# Shaping a minibinder against fucose mutarotase

A phenylalanine stands out from a helix of fucose mutarotase, with a leucine beside it and acidic side chains close by. A 66-residue minibinder lays two helices across this patch. All structures and outcomes here are computed, with changes in binding reflecting how a model rates each predicted interface, and nothing is measured.

Target sequence: MVVLKGVPALLSPELLYALARMGHGDEIVLADANFPTSSVCHCGPVEIRADGLGIPKLLEAVLKLLPLDSPAVVMKLVPSDQERGLRTTVWEDYEFLLLQAGYTSTLAKIERFQFYERAKKAFAVVATGEPELYGSIILRKGTIALGSQFEPWCRLL

Starting binder: MSETSEEIEKAIRKLRRRIARLKKMAKRYAKRANDPKGRKYIRALRRWLKEDNELLAAFLKLRESQ

Computed backbone of the complex, before any changes:
Amino acid sequence: MVVLKGVPALLSPELLYALARMGHGDEIVLADANFPTSSVCHCGPVEIRADGLGIPKLLEAVLKLLPLDSPAVVMKLVPSDQERGLRTTVWEDYEFLLLQAGYTSTLAKIERFQFYERAKKAFAVVATGEPELYGSIILRKGTIALGSQFEPWCRLL
Amino acid sequence: MSETSEEIEKAIRKLRRRIARLKKMAKRYAKRANDPKGRKYIRALRRWLKEDNELLAAFLKLRESQ
């Protein structure tokens, strides 16, 4: 664990380095345990391990450091899972955490193939221990605005 | 219309959208009232709703004074 003033302790040095090196418009994936992280990262993204963490705690920590410029993205349920009424309650946690960080947009949902293609172009993929089948989430780094760095709710103005 | 008046209208529109979303989320989390995480989220959502409604009232009053 990294113990730095103002930095959540659960963020590893490797993850902190990736967040800092990402440019405006670069993306990072927080991948659930069923996501094909190694396969996707073979195509280019840096693979970062966070096997002992769920995505909600990790997302909360990342959002304290990473500004966003677009809605966070999750994978649509495939038709068979949608028909049987599968619910992904972890998305409610994501929406709460994004709102807490000052973002009012809802989650964007894209088809599975589009999600994988987008993930292959990400800067990094963080492999987590999140058990939810549709738990993977893509975040896009925005610019750092002077007034919003320390008071996230100011972005609402 | 002045730029100041337009900025006030934009702020009101954004704030109304946020309030509506907070209400919707509070309804969803009411289903999780027997869950400690759900109770924590409901308390936060209610606090933010109160703050945002107060801010909206202030912006509406400001619009009136133009």

Mutations are always in the binder. Each candidate is built on and compared with the running best, initially the starting design.

## Candidate 1

Q: E51, on the binder's second helix, has no lasting contact with the target. What does E51→K do?

A: Predicted affinity is essentially unchanged. The lysine finds no partner either, which may be why the charge reversal passes unnoticed. The starting design stays.

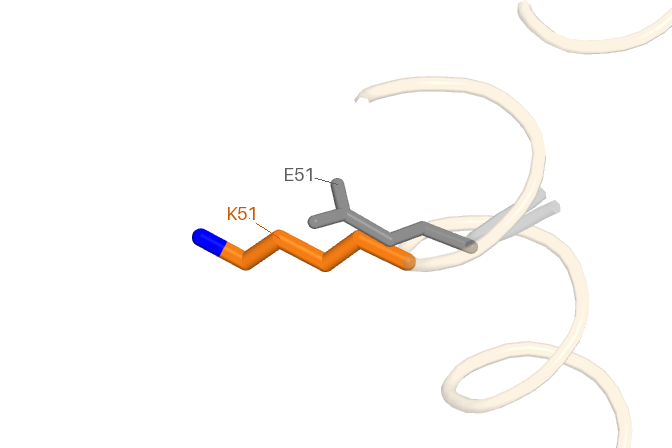
E51→K with no target residue near enough to draw; close-ups show the old side chain gray, the new one orange and target residues blue. Throughout, dashed lines are the polar contacts of just the one model drawn; the text follows the consensus of the predictions, so the two can differ.

## Candidate 2

Q: R18, on the first helix, rests against the target's T104 and L156. How does R18→A fare?

A: The modelled interaction gets weaker, and the binder cannot be placed reliably. Alanine probably lacks the reach to span those residues, and it is not kept.

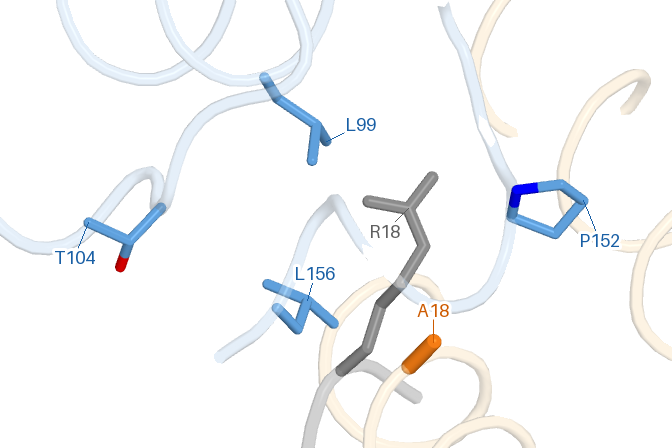
R18→A with target L99, T104, P152 and L156.

## Candidate 3

Q: Besides R18's contacts with T104 and L156, the binder's Y29 lies against target E92 and hydrogen-bonds to its backbone. What follows from R18→Q with Y29→R?

A: Predicted affinity decreases and the pair is dropped. The binding position is uncertain, and either the shorter side chain at 18 or the new charge at 29 could be responsible.

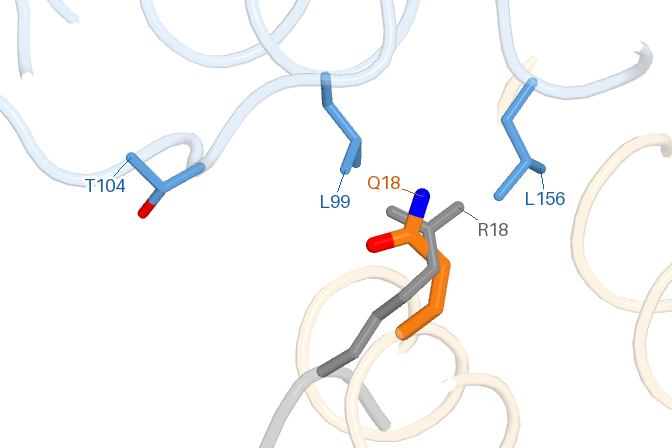
R18→Q with target L99, T104 and L156.

## Candidate 4

Q: R21, on the first helix, touches T104 and T106 in a target loop and hydrogen-bonds to the T104 backbone. What about R21→H?

A: It is predicted to be harmless, but no improvement, so the running best stands. Histidine bonds to target S105 instead, suggesting that this polar loop accepts different partners.

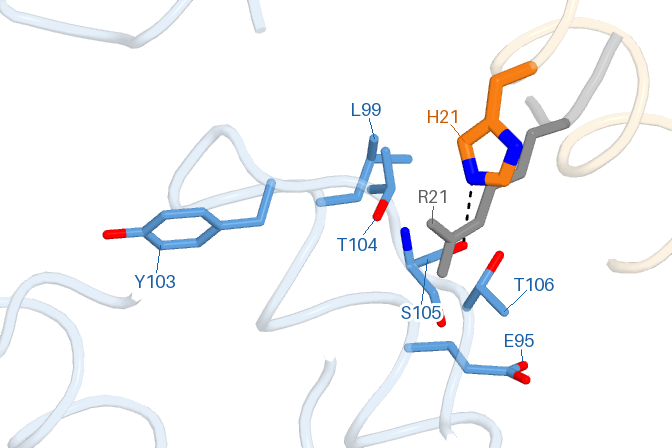
R21→H with target E95, T104, S105 and T106.

## Candidate 5

Q: R21 holds the T104 loop, and K37, on the second helix, forms a salt bridge with target D93. What happens with R21→Q and K37→Y?

A: The pair is predicted to be harmful and is set aside. No dependable complex emerges. Tyrosine cannot replace the charge pairing with D93, a plausible cost, though glutamine may contribute.

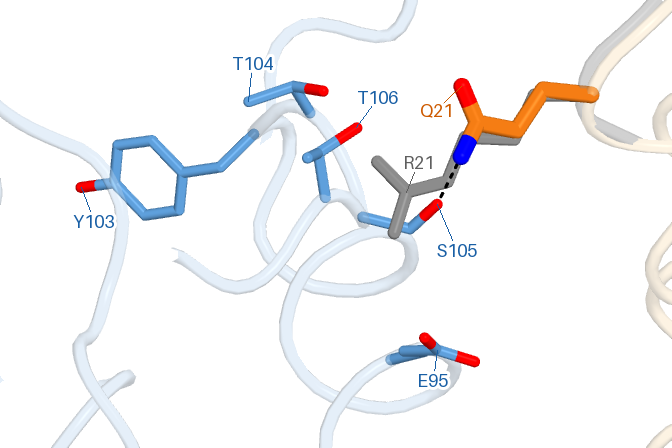
R21→Q with target E95, T104, S105 and T106.

## Candidate 6

Q: Y29, late in the first helix, covers target E92 and bonds to its backbone. What is the effect of Y29→N alone?

A: Predicted affinity decreases sharply, leaving the binder's placement in doubt. Asparagine is small, polar and a poor helix former, so it probably covers the carbon stem of E92 badly. Tyrosine stays.

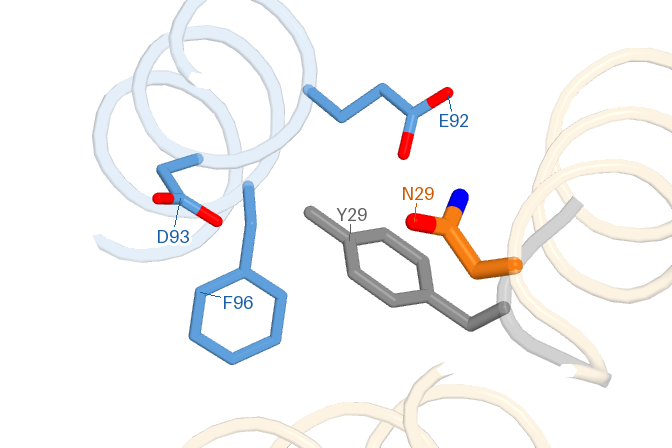
Y29→N with target E92, D93 and F96.

## Candidate 7

Q: And if the same tyrosine against E92 undergoes Y29→W?

A: The modelled interaction holds about level, and the running best is unchanged. Tryptophan still covers E92, but the backbone bond disappears, as does binder W48's contact with target L99. Nonpolar surface seems to matter more here than that bond.

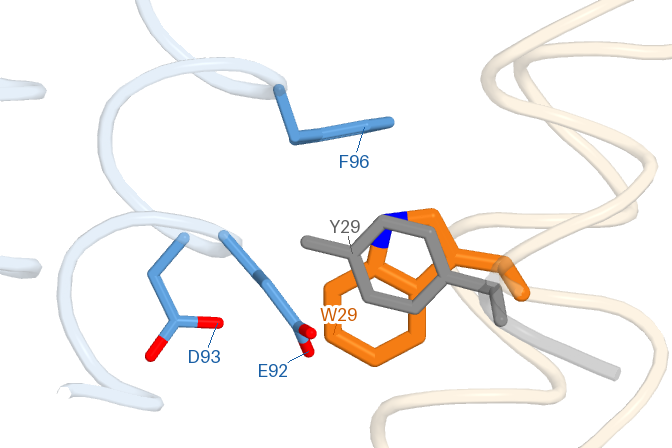
Y29→W with target E92, D93 and F96.

## Candidate 8

Q: R21 meets T104 and T106, K31 has no regular partner, and Y41 on the second helix lies over target D93 and F96. How do R21→N, K31→W and Y41→T fare?

A: Together they leave predicted affinity about the same and are not adopted. N21 bonds to S105 and the T104 backbone, W31 stays unengaged, and T41 retains F96. Binder K14 gains contact with L156 and R18 with G102, while Y29 and R32 let go of E92. Gains and losses may cancel.

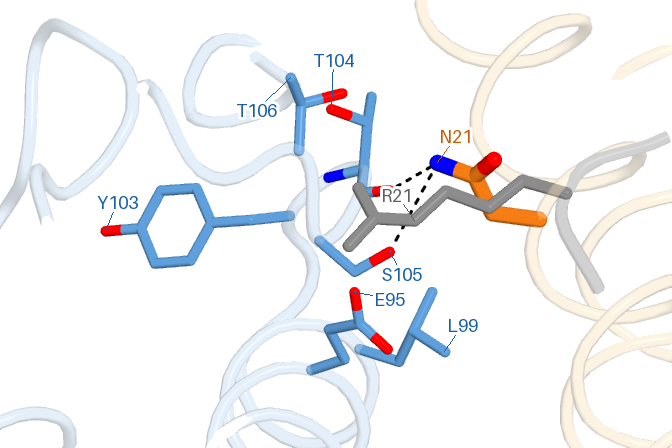
R21→N with target E95, T104, S105 and T106.

## Candidate 9

Q: K14, on the first helix, grazes target L156 and L157, while Y41 covers D93 and F96. What do K14→N and Y41→F bring?

A: The modelled interaction gets much weaker, with no trustworthy arrangement, and both are discarded. Phenylalanine lacks a hydroxyl to offer D93 and asparagine may unsettle the helix, but their effects cannot be separated.

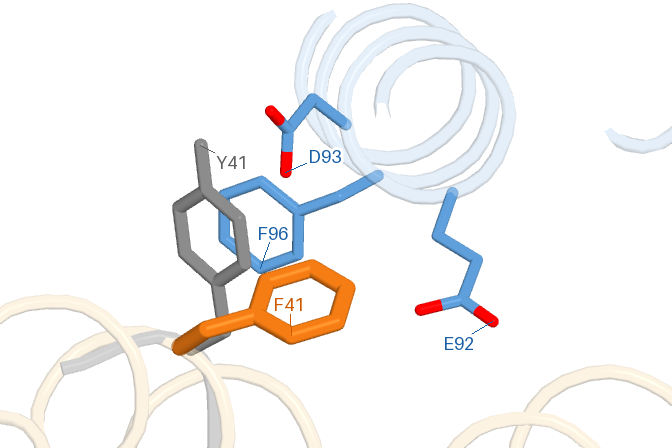
Y41→F with target E92, D93 and F96.

## Candidate 10

Q: K14 skims L156 and L157, K31 is free, and R32, in the binder's loop, forms salt bridges with target E92 and D93. What comes of K14→E, K31→R and R32→F?

A: The set is predicted to be very harmful and goes no further. The complex is unresolved. Removing a positive charge from beside the acidic residues is a reasonable suspect, though untested alone.

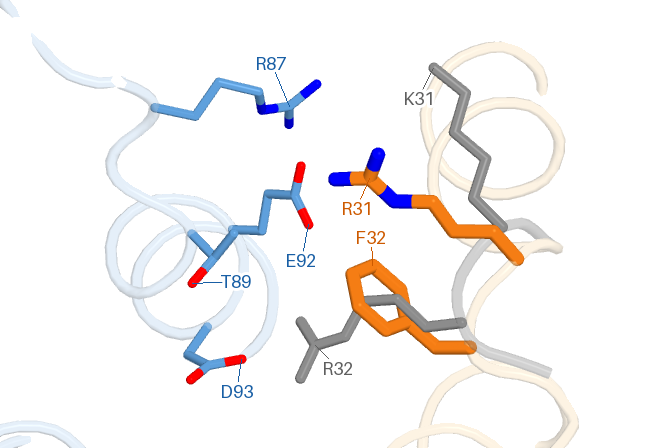
R32→F and K31→R with target R87, T89, E92 and D93.

## Candidate 11

Q: L22, on the first helix, sits against target L99, and K37 pairs with D93. What about L22→Y with K37→N?

A: Predicted affinity decreases, the docking becomes uncertain, and neither is kept. Tyrosine may crowd a snug contact between leucines, while asparagine gives up the salt bridge.

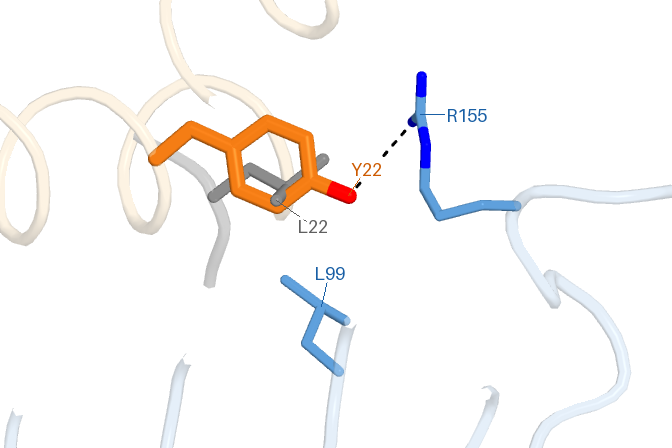
L22→Y with target L99 and R155.

## Candidate 12

Q: Y41 spans target D93 and F96. What does Y41→M do by itself?

A: The modelled interaction gets weaker, without a clear binding position, so tyrosine remains. A hydroxyl may suit this border between acidic and oily surface, since threonine was tolerated, albeit alongside other mutations.

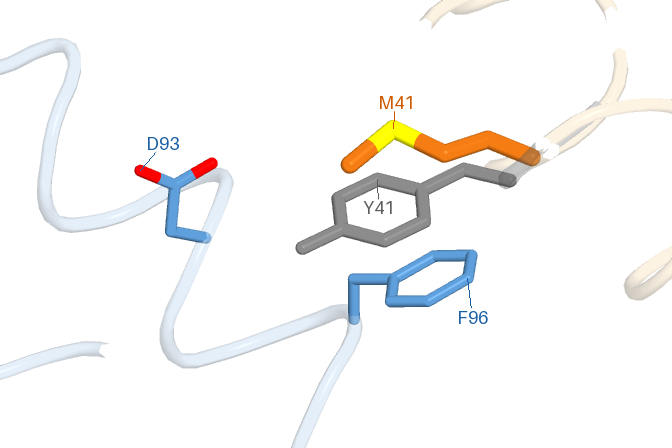
Y41→M with target D93 and F96.

## Candidate 13

Q: K14 brushes L156 and L157, Y29 covers and bonds to E92, and K31 has no partner. How do K14→S, Y29→L and K31→E fare?

A: Predicted affinity increases, and this becomes the running best. S14 makes no lasting contact, L29 lies against E92, and E31 just reaches target R87. Binder M25 gains E92 while R18 loses L156. Nonpolar cover for E92 and an acid near R87 could both help, but no mutation can be singled out.

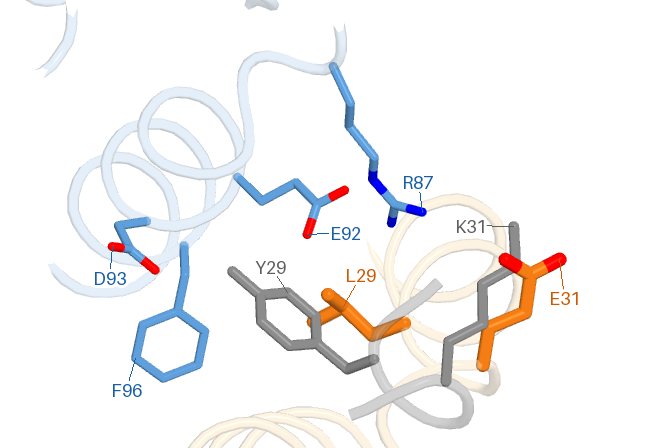
Y29→L and K31→E with target R87, E92, D93 and F96.

## Candidate 14

Q: Neither E7 on the first helix nor E51 on the second engages the target consistently. What follows from E7→R and E51→L?

A: A large decrease in predicted affinity follows, with no reliable placement, and the pair is rejected. The contacts offer no explanation.

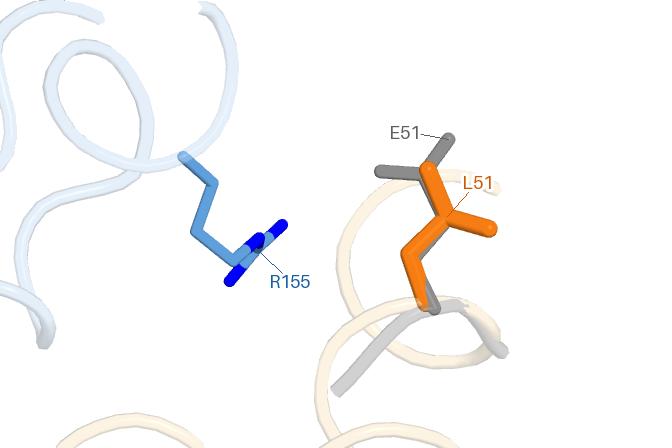
E51→L with target R155.

## Candidate 15

Q: E51 still lacks a target partner. What does E51→K do in the present running best?

A: This time it is predicted to be helpful, and it is carried forward. K51 has no stable contact, so the interface does not account for the gain. A mutation's computed effect can evidently depend on the surrounding sequence.

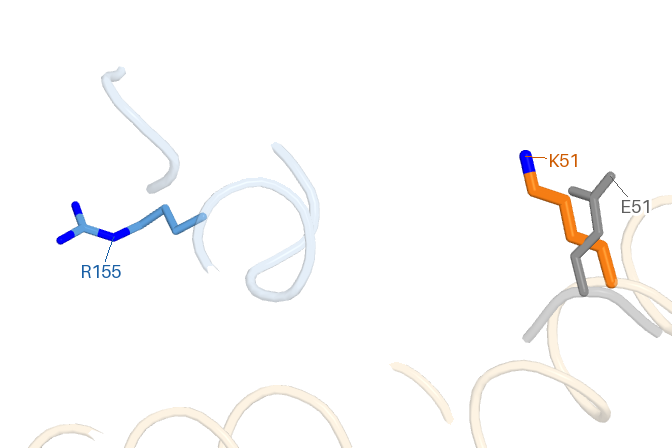
E51→K with target R155.

## Candidate 16

Q: A11, on the first helix, lightly touches target P152, W153 and L156, and A44, on the second, sits against F96. What happens with A11→I and A44→Y?

A: The modelled interaction gets far weaker, no convincing complex forms, and both alanines stay. Extra bulk at either spot may hold the helices away from the target.

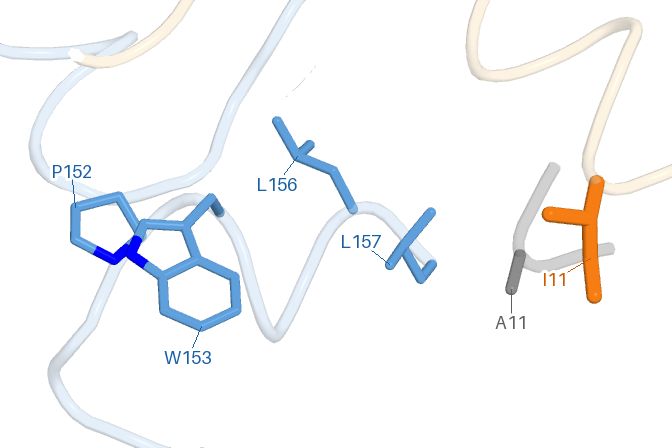
A11→I with target P152, W153, L156 and L157.

## Candidate 17

Q: R21 now pairs with target E95, touches L99, T104 and T106, and bonds to the T104 backbone. L55, on the second helix, meets target W153. What about R21→N with L55→I?

A: Predicted affinity increases, giving a new running best. N21 keeps only the backbone bond, while I55 reaches L157 as well as W153. R18 gains G102 and a bond to the Y103 backbone. The binder's S14 loses P152, and its E31 and R32 lose salt bridges to R87 and D93 respectively. Better seating on the loop or wider hydrophobic contact may outweigh those losses.

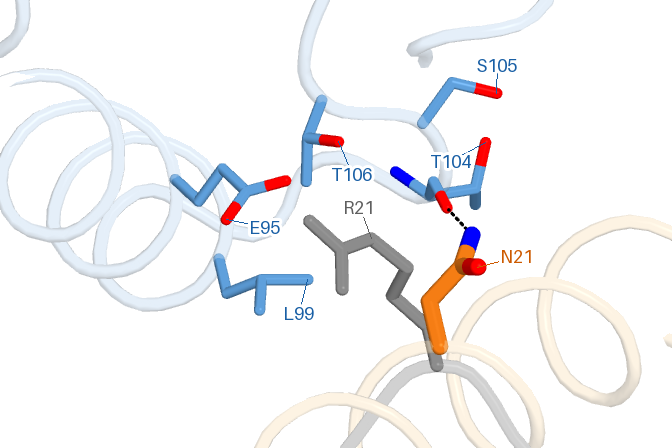
R21→N with target E95, L99, T104, S105 and T106.

## Candidate 18

Q: N21 bonds to the T104 backbone, and R28, on the first helix, forms a salt bridge with target E95. What do N21→S and R28→I bring?

A: They are predicted to be strongly harmful and are not retained. S21 only skims L99, T104 and S105, and I28 leans on E92. R32 regains D93, but M25 loses F96. Giving up both the backbone bond and the E95 bridge probably costs more than is recovered.

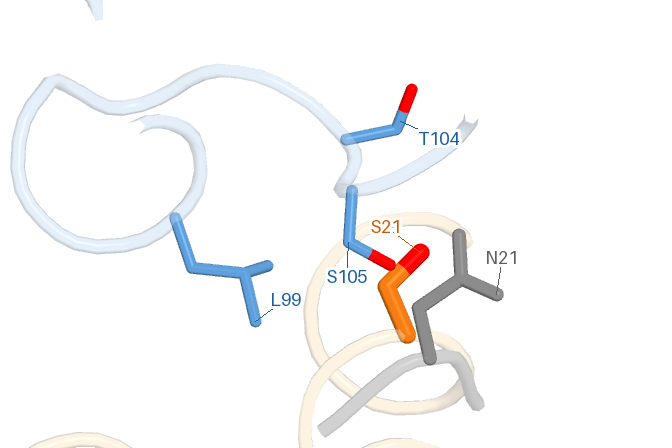
N21→S with target L99, T104 and S105.

## Candidate 19

Q: M25, on the first helix, lies against target E92, E95 and F96, and F59, on the second, against L156 and L157. How do M25→L and F59→L fare?

A: The modelled interaction gets stronger, and both are kept. L25 preserves methionine's contacts, and L59 adds W153. Binder A11 also meets W153, R18 meets L99, and L29 rests against E92. The leucines may let the helices settle more closely, though their shares are unknown.

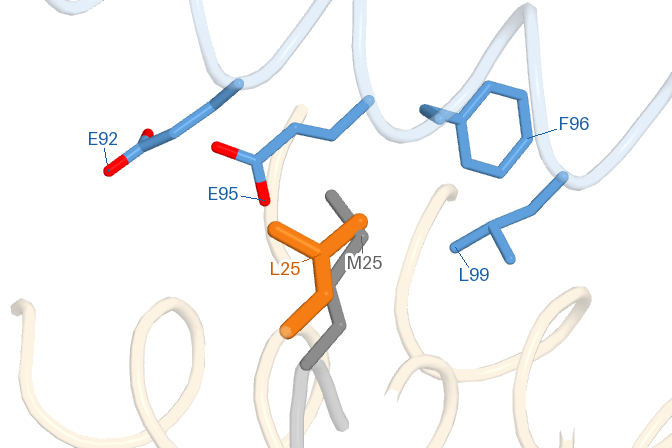
M25→L with target E92, E95, F96 and L99.

## What does this target want?

Candidate 19 is the best design overall, with a confidently modelled interface and predicted affinity far above the start. It carries K14→S, R21→N, M25→L, Y29→L, K31→E, E51→K, L55→I and F59→L.

Final binder: MSETSEEIEKAIRSLRRRIANLKKLAKRLAERANDPKGRKYIRALRRWLKKDNEILAALLKLRESQ

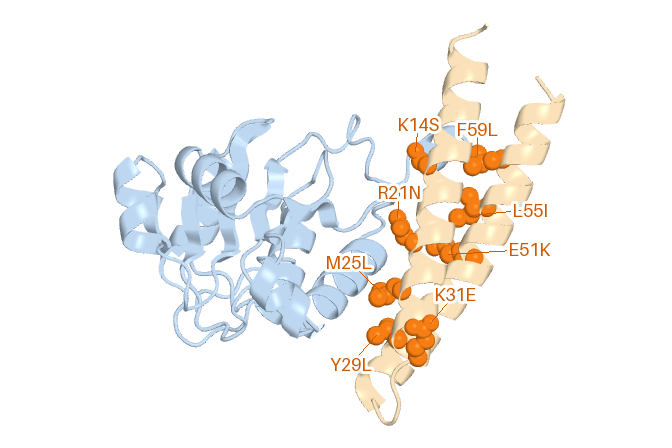
The final complex, with the target pale blue, the binder pale orange and side chains that differ from the start as orange spheres.

The predictions favor hydrophobic cover over two target patches. Binder L22, L25, Y41, A44, L45 and W48 surround F96 and L99, while I8, A11, L15, I55, A58, L59 and L62 meet the stretch from P152 to L157.

Around these patches, the favored design has a long arginine at 18 reaching the backbone of target L99 and Y103, and a hydrogen-bonding side chain at 21 for the T104 loop. Binder R28, R32 and K37 answer the target's acidic E95, E92 and D93. Position 29 suits a sizeable nonpolar side chain over E92, and 41 a tyrosine that bonds to D93 while covering F96.

The clearest changes to avoid, each predicted to be harmful alone, are alanine at 18, asparagine at 29 and methionine at 41. Enlarging 11, 22 or 44, or removing the positive charge at 28, 32 or 37, also looks unfavorable, though that evidence comes only from combined mutations.